Stepwise changes in a nanobody interface against eukaryotic translation initiation factor 6

The target is eukaryotic translation initiation factor 6, a protein best known for binding the large ribosomal subunit and keeping it from joining the small one too early. The binder is a nanobody, a single antibody domain that meets its target through three loops, CDR1, CDR2 and CDR3. No laboratory measurements were used: the structures and the binding outcomes alike are computational predictions.

Target sequence: MALRCQFESCNDIGVFTKLTNAYCLVGIGATANFYSLIEAELAEVIPVIHCTIGGLRIVGRCTVGNRHGLLVPESTTDLELQHIRNSLPDSVDIRRVDERLSALGNVIAVNDHVALVHAEISQATEKALVEVLKVEVFRMSLGQHALIGSTTDP

Starting nanobody sequence: QVQLVESGGGLVQAGGSLRLSCAVSGRTSHVLGSGWFRQAPGKEREFVATIQYLNGRTLYADSVKGRFTISRDTAKNMVFLQMNSLKIEDTALYYCAVVLRLTAKPPDSEDEYDYWGQGTQVTVSS

Folding the sequences together gives this model.
């Protein structure tokens, strides 16, 4: 509870991290104190993976994931995929998706059971959410889209 | 969309060799692994071999280990199954299939595969 509240109160942290119930992605080169504390708290519970996505440190905005899987954008390099795969639990699958609407974290909010998505995401992205993240997908009205990328609960 | 076309099947005598090919086209940048399955008459389709593209890991069904080799040509988007020391029991329709996700272990179940070819017949005679 306290760690989650600390996490959610900082927009820079949310953009640079992707916290799930099975793993946490952290952008490489983030400044030291907060990320060191997160790693110390989490490393005995779930893997903490320092990575980039398409060379970018904003891994929280670029990706969407839960305990079952991780969806990454087209720009994710093979080296980034290999590194993330080697660090993830065996139970977590990875798939590239090409969502042209926006960065995945901006248009999709997901937990281990459901996804709330922008009404205009592609059918291919919806299929990946169902197959890889094993969630039921709900498309939202335009009035709710600003909250999707910032409001995910484990 | 990804499309797959198998070729190279045919009639071969027991103890012989055959090389199957699978041409993969469409959105090939999303393909992260390939496998071969086979279906003998009156039986369910069974796993034969798979390869994960990024780490090169392979897995073979026990019935084909040491005799069959899966490989790929990245530049040509081709997947191959080299079949040596063929037995009558290897007679089947051989399917190539691909996966769009990267799993911890090489996938050996039909339901893990996203796109399938139409199959090429291999018949092994005595």
């Amino acid at each position: 509870m306290a760690l989650r509240c600390q996490f959610e109160s900082c927009n820079d942290i949310g953009v640079f991290t992707k916290l799930t119930n099975a793993y946490c992605l952290v952008g490489i080169g983030a400044t030291a104190n907060f990320y060191s504390l997160i790693e110390a708290e989490l490393a005995e519970v779930i893997p903490v993976i320092h990575c980039t996505i398409g060379g970018l440190r904003i891994v929280g905005r670029c990706t969407v994931g839960n305990r079952h899987g991780l969806l990454v954008p087209e720009s994710t390099t093979d080296l980034e995929l290999q590194h993330i795969r080697n660090s993830l639990p065996d139970s977590v699958d990875i798939r590239r998706v090409d969502e042209r609407l926006s960065a995945l974290g901006n248009v999709i909010a997901v937990n281990d059971h459901v996804a709330l998505v922008h009404a205009e995401i592609s059918q291919a992205t919806e299929k990946a959410l169902v197959e890889v993240l094993k969630v039921e997908v709900f498309r939202m009205s335009l009035g709710q889209h600003a909250l999707i990328g910032s409001t995910t609960d484990p | 969309q990804v499309q797959l076309v198998e070729s190279g099947g045919g009639l071969v005598q027991a103890g012989g060799s055959l090389r199957l090919s699978c041409a993969v086209s469409g959105r090939t940048s999303h393909v992260l692994g390939s496998g071969w399955f086979r279906q003998a008459p009156g039986k369910e389709r069974e796993f034969v071999a798979t390869i994960q593209y990024l780490n090169g890991r392979t897995l073979y069904a026990d019935s084909v280990k040491g005799r069959f080799t899966i490989s790929r040509d990245t530049a040509k988007n081709m997947v191959f199954l080299q079949m040596n020391s063929l037995k009558i029991e290897d007679t089947a329709l051989y399917y190539c299939a691909v996966v769009l996700r990267l799993t911890a272990k090489p996938p050996d179940s039909e339901d893990e595969y996203d796109y399938w070819g139409q199959g090429t017949q291999v018949t092994v005679s005595s």

Residues are numbered sequentially along each chain shown, not by an antibody scheme. The target site combines a helix bearing Asp78, Leu81, Gln82 and Arg85, a strand running from Asp93 to Val97, and nearby loop residues Glu74 and Asp90. It is rich in charge, with small greasy patches at Leu81, Ile94 and Val97.

In the starting model, the binder's CDR1 residues Ser29 and His30 hydrogen-bond to the target's Glu74, and His30 also rests against Arg96 and Val97. In CDR2, Leu54 covers Asp78 and Leu81. In CDR3, Leu100 lies on Arg95, Arg101 forms a salt bridge with Asp93, Thr103 touches Asp93 and Ala104 sits on Asp90. Leu102 contacts Arg85 and makes backbone hydrogen bonds to Arg85 and Ile94. Each step below is compared with the baseline, the best design so far.

The first step is Ala104Val, in CDR3. With this change in place, the binder is predicted to underperform the baseline by a wide margin. Ala104 sits snugly on the target's Asp90, whereas the model finds no reliable placement for Val104. The likely reason is size, since valine is bulkier than alanine. The baseline stays as it was.

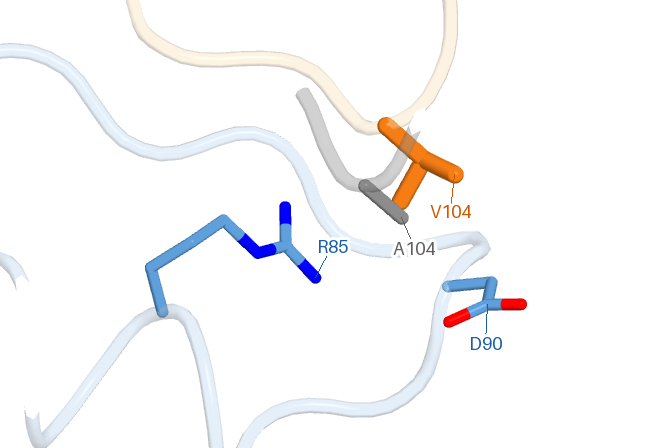
Close-up of Ala104Val with target residues Arg85 and Asp90; the old side chain is gray, the new one orange and the target blue. Only one of the repeated predictions is pictured each time, with dashes for its possible hydrogen bonds; the text goes by what most predictions agree on, which may be fewer bonds.

The next step pairs two CDR3 changes, Leu100Gln and Thr103Pro. After them, the binder likely binds more loosely, by the model's estimate. Leu100 had lain on the target's Arg95, but Gln100 only grazes Ile94 and Arg95. Pro103 likewise keeps just a light touch on Arg85 and Asp93, where Thr103 had a firmer hold on Asp93. Leu102 gains contact with Leu81, which does not make up the difference. Polar glutamine may cover Arg95 less well than leucine, but the two changes cannot be separated. Neither is kept.

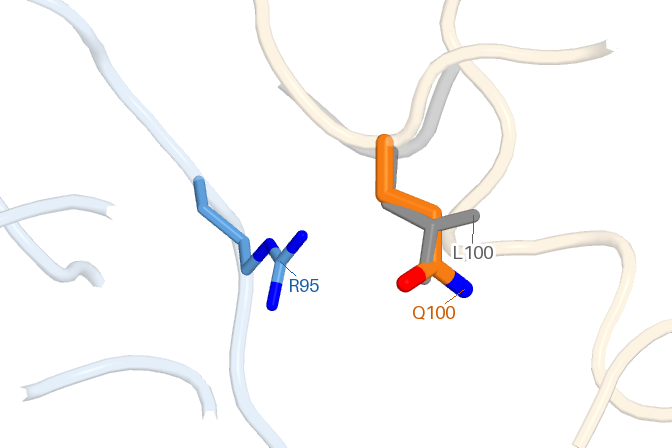
Close-up of Leu100Gln with target residue Arg95.

The following step returns to position 104 with Ala104Lys. The predicted affinity of this variant, set against the baseline, comes out far behind. Lysine's positive charge could in principle attract the target's Asp90, which Ala104 touches, yet the model gives Lys104 no dependable position. As with valine, the larger side chain probably does not fit. Ala104 remains.

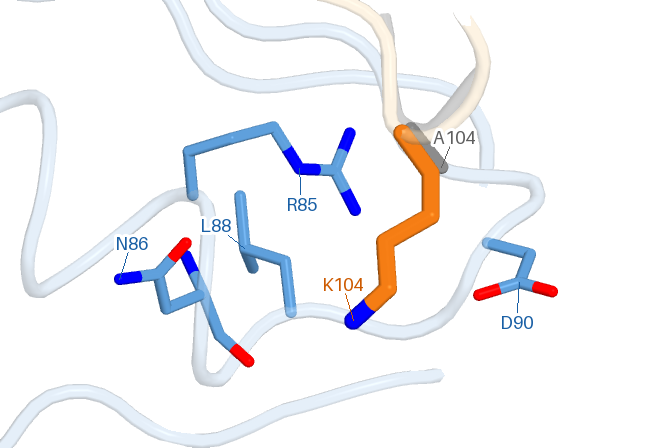
Close-up of Ala104Lys with target residues Arg85, Asn86, Leu88 and Asp90.

Leu102Val, in the middle of CDR3, comes next: predicted binding deteriorates versus the baseline. Val102 keeps the backbone hydrogen bonds to the target's Arg85 and Ile94, and it touches Leu81, Arg85 and Ile94. Around it, however, the binder's Leu100 loses its contact with Arg95, and Arg101 comes near that same positive charge, while the binder's Asp114 gains a salt bridge to it. The smaller valine may support the loop less well, though the mixed contacts do not settle the matter. The change is dropped.

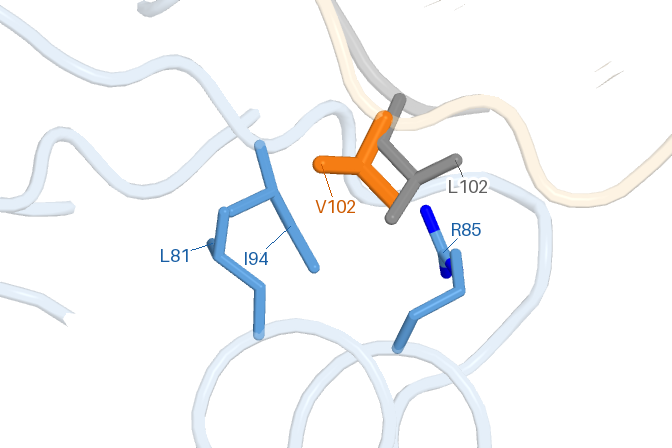
Close-up of Leu102Val with target residues Leu81, Arg85 and Ile94.

This step changes two loops at once, with Leu54Gln in CDR2 and Arg101Gly in CDR3. With both in place, the binder is expected to underperform the baseline by a wide margin. Leu54 had covered the target's Asp78 and Leu81, and Arg101 had paired with Asp93; neither replacement settles into a trustworthy position. Glycine has no charged side chain with which to answer Asp93, a plausible part of the loss, but the pair does not show how much each change costs. The baseline is unchanged.

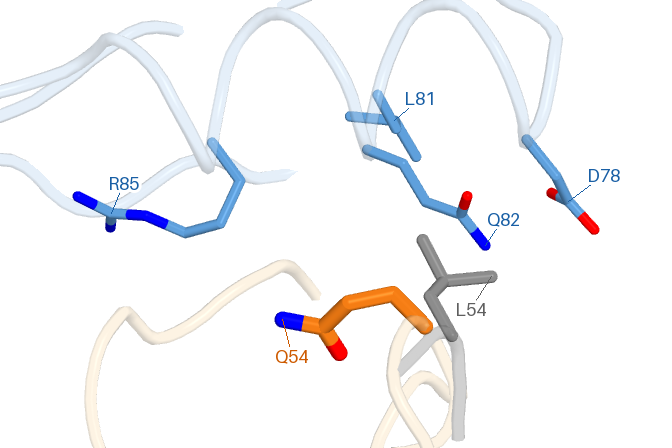
Close-up of Leu54Gln, laid onto the earlier design's pose, with target residues Asp78, Leu81, Gln82 and Arg85.

Two serines are introduced next, His30Ser in CDR1 and Leu54Ser in CDR2. After these changes, the binder likely binds much more loosely, according to the prediction. His30 had contacted the target's Glu74, Arg96 and Val97, with a hydrogen bond to Glu74; Ser30 merely brushes Arg96. Ser54 still rests on Asp78 but no longer reaches Leu81. Serine is small and polar, so both sites probably lose useful surface, in shares that remain unknown. Both changes are discarded.

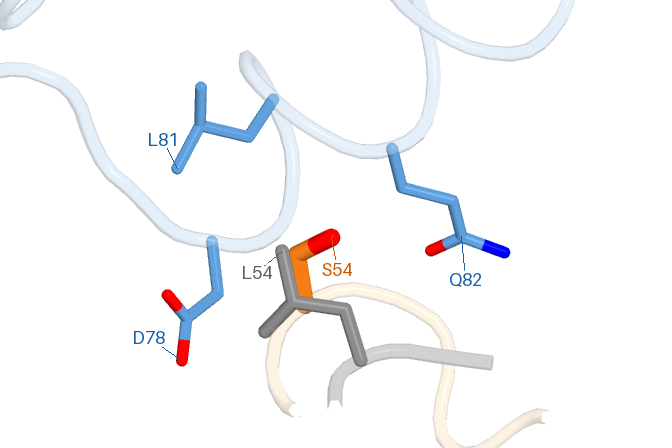
Close-up of Leu54Ser with target residues Asp78, Leu81 and Gln82.

The next pair is Ser29Ala in CDR1 and Leu100Ile in CDR3. The computed affinity of this variant, set against the baseline, comes out far behind. Ser29 had hydrogen-bonded to the target's Glu74, and Leu100 had lain on Arg95; neither new residue is placed with confidence. Alanine lacks the hydroxyl group that serine can use for a hydrogen bond, which may contribute. The effect of the isoleucine cannot be told apart from it. The baseline stands.

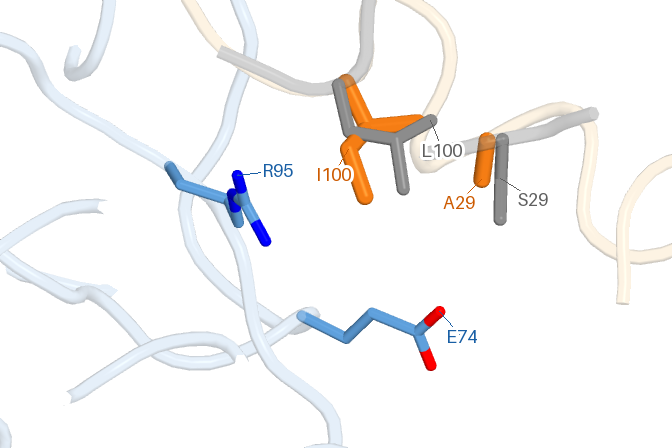
Close-up of Leu100Ile and Ser29Ala with target residues Glu74 and Arg95.

Leu100Glu and Leu102Trp are then made together in CDR3, and predicted binding deteriorates versus the baseline. On contacts alone this is surprising. Glu100 forms a salt bridge with the target's Arg95, where Leu100 had only packed. Trp102 spreads over Leu81, Gln82 and Arg85 and keeps the backbone hydrogen bonds to Arg85 and Ile94. The contacts therefore do not explain the loss, and the pair does not reveal which change is responsible. Both leucines stay.

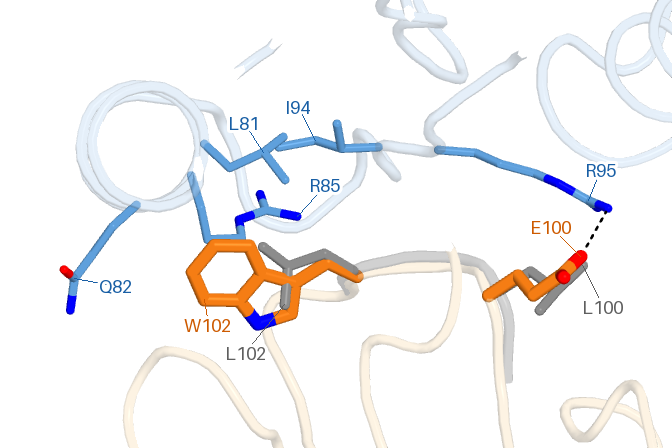
Close-up of Leu102Trp and Leu100Glu with target residues Leu81, Gln82, Arg85, Ile94 and Arg95.

The next step is a single CDR2 change, Leu54Val. With it in place, the binder is predicted to outperform the baseline. Leu54 had covered the target's Asp78 and Leu81; Val54 lies on Leu81 and Gln82, and the binder's Leu102 now also reaches Leu81. Valine is still greasy but slightly smaller, which may suit this spot beside Leu81. The change is carried forward, and Val54 belongs to the new baseline.

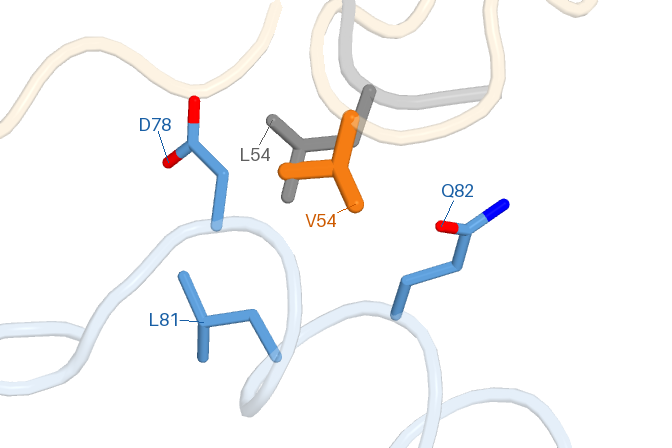
Close-up of Leu54Val with target residues Asp78, Leu81 and Gln82.

On this background, Leu100Ile and Leu102Phe are introduced together in CDR3. After them, the binder likely binds much more loosely, in the model's estimate. In the baseline, Leu100 lies on the target's Arg95, while Leu102 packs against Leu81, Arg85 and Ile94 and holds its backbone hydrogen bonds. The model cannot place either replacement reliably. Both new side chains are greasy, so loss of greasy character is not the cause; shape or size may be, but the pair leaves this open. Neither change is kept.

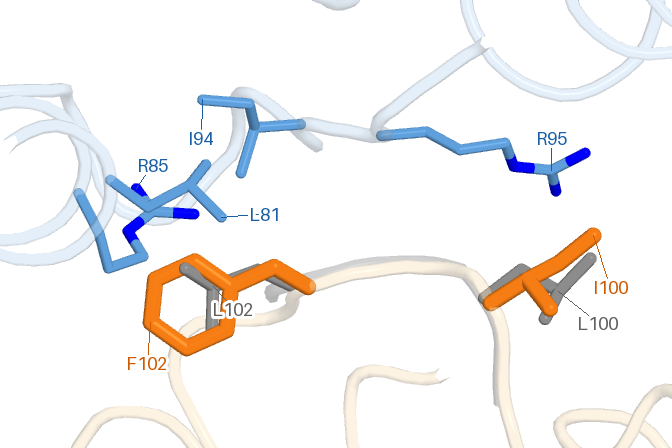
Close-up of Leu102Phe and Leu100Ile with target residues Leu81, Arg85, Ile94 and Arg95.

Leu32Met in CDR1 and Gln52Arg in CDR2 follow. The predicted affinity of this variant, set against the baseline, comes out ahead. Leu32 had only light contact with the target's Leu81, Ile94 and Arg96, whereas Met32 packs firmly on Leu81 and Arg96. Gln52 had no steady contact, and Arg52 just grazes Arg85, a residue of like charge. The longer methionine offers the more visible explanation, but the gain belongs to the pair. Both changes enter the baseline.

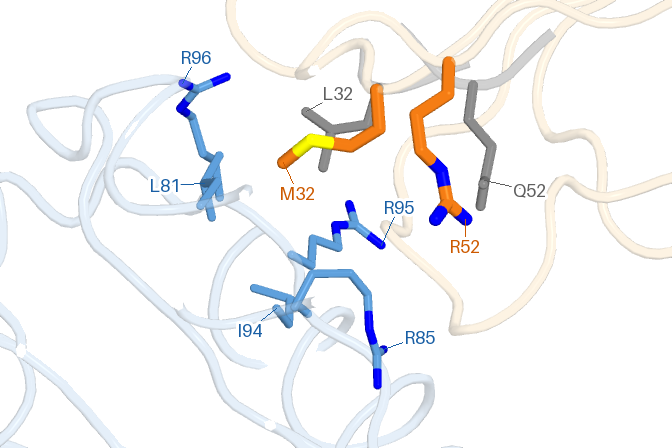
Close-up of Leu32Met and Gln52Arg with target residues Leu81, Arg85, Ile94, Arg95 and Arg96.

Leu102Trp is now tried on its own, and predicted binding deteriorates sharply versus the baseline. Leu102 packs on the target's Leu81, Arg85 and Ile94 and bonds to the last two through its backbone; with Trp102, no dependable arrangement emerges. Tryptophan is much larger than leucine and may be too bulky here. Leu102 is retained.

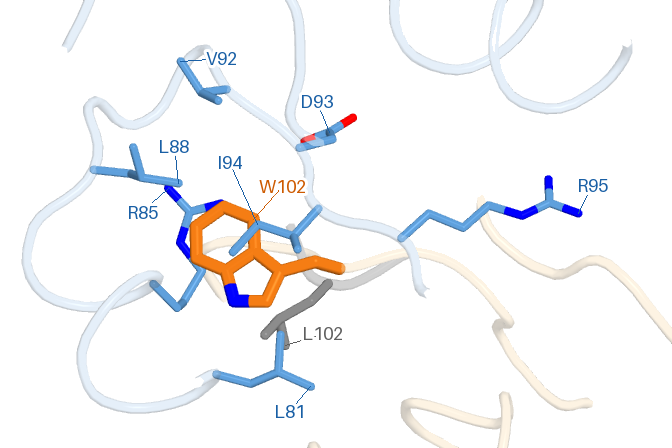
Close-up of Leu102Trp, laid onto the earlier design's pose, with target residues Leu81, Arg85, Leu88, Val92, Asp93, Ile94 and Arg95.

The next step is Leu100Arg, also in CDR3. With this change in place, the binder is modelled to underperform the baseline by a wide margin. Leu100 lies on the target's Arg95, but Arg100 brings a positive charge close to both Arg95 and Lys127. The binder's Arg101 also comes near Arg95, and His30 loses its contact with Arg96. Repulsion between like charges is the probable reason. The baseline keeps Leu100.

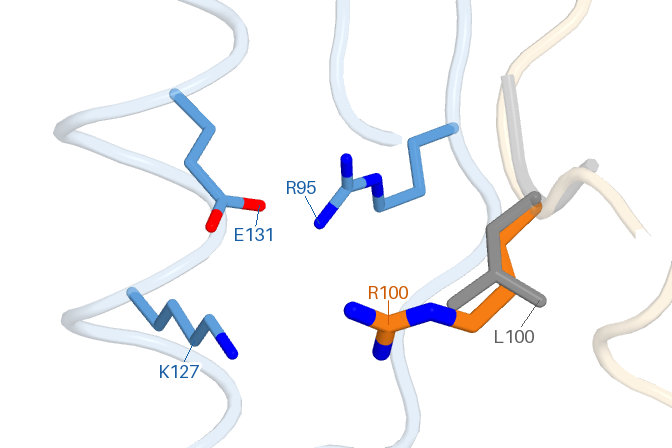
Close-up of Leu100Arg with target residues Arg95, Lys127 and Glu131.

Val54Ser then tests CDR2 alone. After this change, the binder likely binds much more loosely, as far as the prediction goes. Val54 packs on the target's Asp78, Leu81 and Gln82, while Ser54 only skims Asp78 and Gln82 and leaves Leu81 uncovered. Arg101 gains contact with Asp93, without rescuing the design. A small polar side chain seems a poor partner for greasy Leu81. Val54 stays.

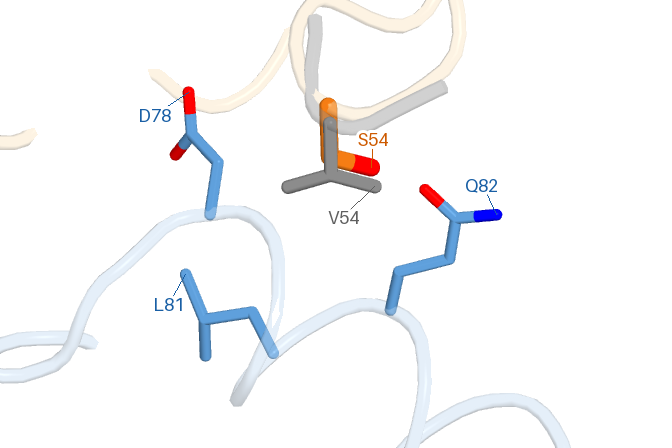
Close-up of Val54Ser with target residues Asp78, Leu81 and Gln82.

His30Leu in CDR1 is next combined with Pro106Leu in CDR3. The predicted affinity of this variant, set against the baseline, comes out ahead. His30 had packed on the target's Glu74, Arg96, Val97 and Asp98; Leu30 keeps all of these but Asp98. Position 106 has no steady target contact before or after. Greasy leucine may suit Val97 better than histidine does, but the contacts do not prove it, and the two changes share the credit. Both are carried forward.

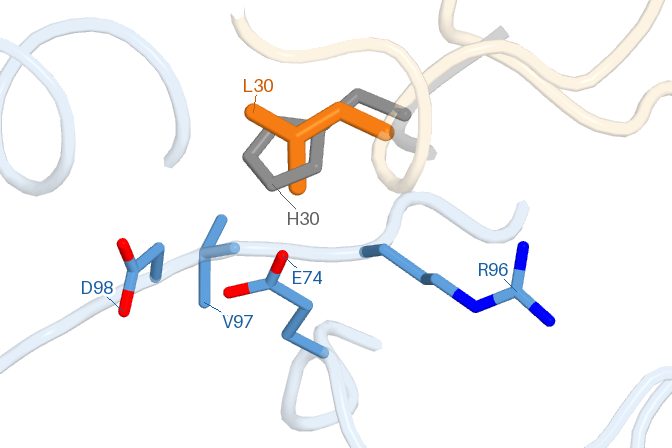
Close-up of His30Leu with target residues Glu74, Arg96, Val97 and Asp98.

Met32Leu, which restores the original CDR1 residue, is paired with Asn55Asp in CDR2, and predicted binding deteriorates versus the baseline. Met32 packs on the target's Leu81, Arg95 and Arg96; Leu32 touches these and Ile94 only lightly. Asp55 rests more firmly on Gln82 than Asn55 did. The shorter leucine may fill the site less well, although the aspartate could also contribute. Neither change is adopted.

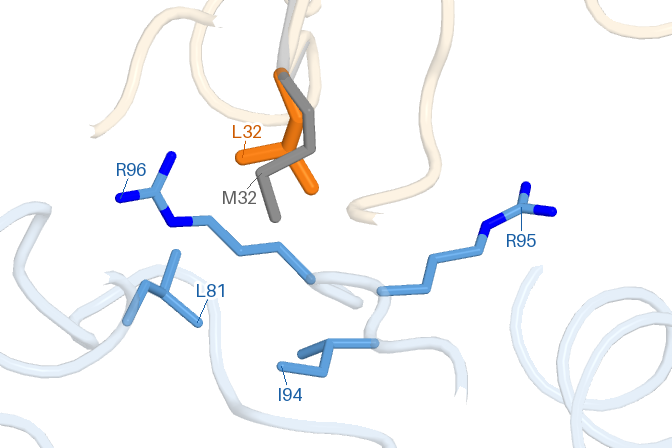
Close-up of Met32Leu with target residues Leu81, Ile94, Arg95 and Arg96.

The overall best design is therefore the baseline that carries His30Leu, Leu32Met, Gln52Arg, Leu54Val and Pro106Leu. It is predicted to bind far better than the starting nanobody, and its modelled interface is confident.

Final nanobody sequence: QVQLVESGGGLVQAGGSLRLSCAVSGRTSLVMGSGWFRQAPGKEREFVATIRYVNGRTLYADSVKGRFTISRDTAKNMVFLQMNSLKIEDTALYYCAVVLRLTAKLPDSEDEYDYWGQGTQVTVSS

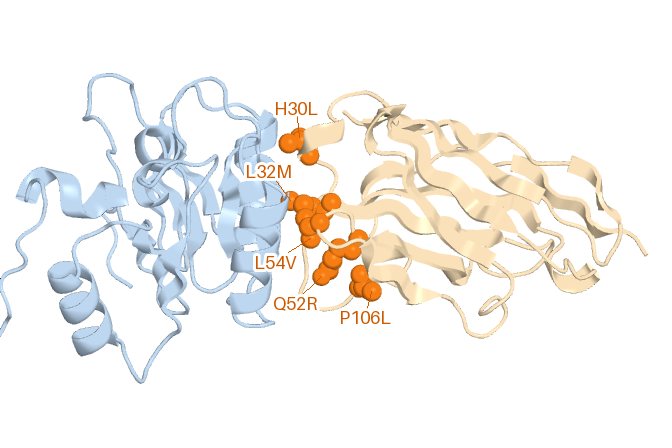
The whole final complex, with the target pale blue, the binder pale orange and the side chains that differ from the start shown as orange spheres.

From a binder, this target appears to want greasy side chains of the right size, framed by a few well-placed polar and charged ones. In CDR3, the predictions favor leucine at position 102, against the target's Leu81, Arg85 and Ile94: valine and tryptophan each fare worse alone, and phenylalanine fails within a pair. They also favor leucine at 100, over Arg95. Arginine there is clearly disfavored, while glutamine, glutamate and isoleucine appear only in losing pairs. Position 104, on Asp90, calls for small alanine, since both valine and lysine are predicted to be far worse.

In CDR2, position 54 favors a compact greasy residue over Leu81, with valine ahead of leucine and serine a poor choice. In CDR1, leucine at 30 and methionine at 32 look favorable, though each was tested only alongside another change.

Charge matters where it finds its opposite. In the final model, the binder's Arg101 pairs with Asp93 and Arg27 with Asp98, while Ser29 hydrogen-bonds to Glu74. Losing Arg101 or the Ser29 hydroxyl coincides with large predicted losses, but only in pairs. The predictions advise against adding positive charge beside Arg95 and Lys127, bulk at 104, or small polar residues over Leu81. They also caution that a new contact, even a salt bridge, does not guarantee a better binder.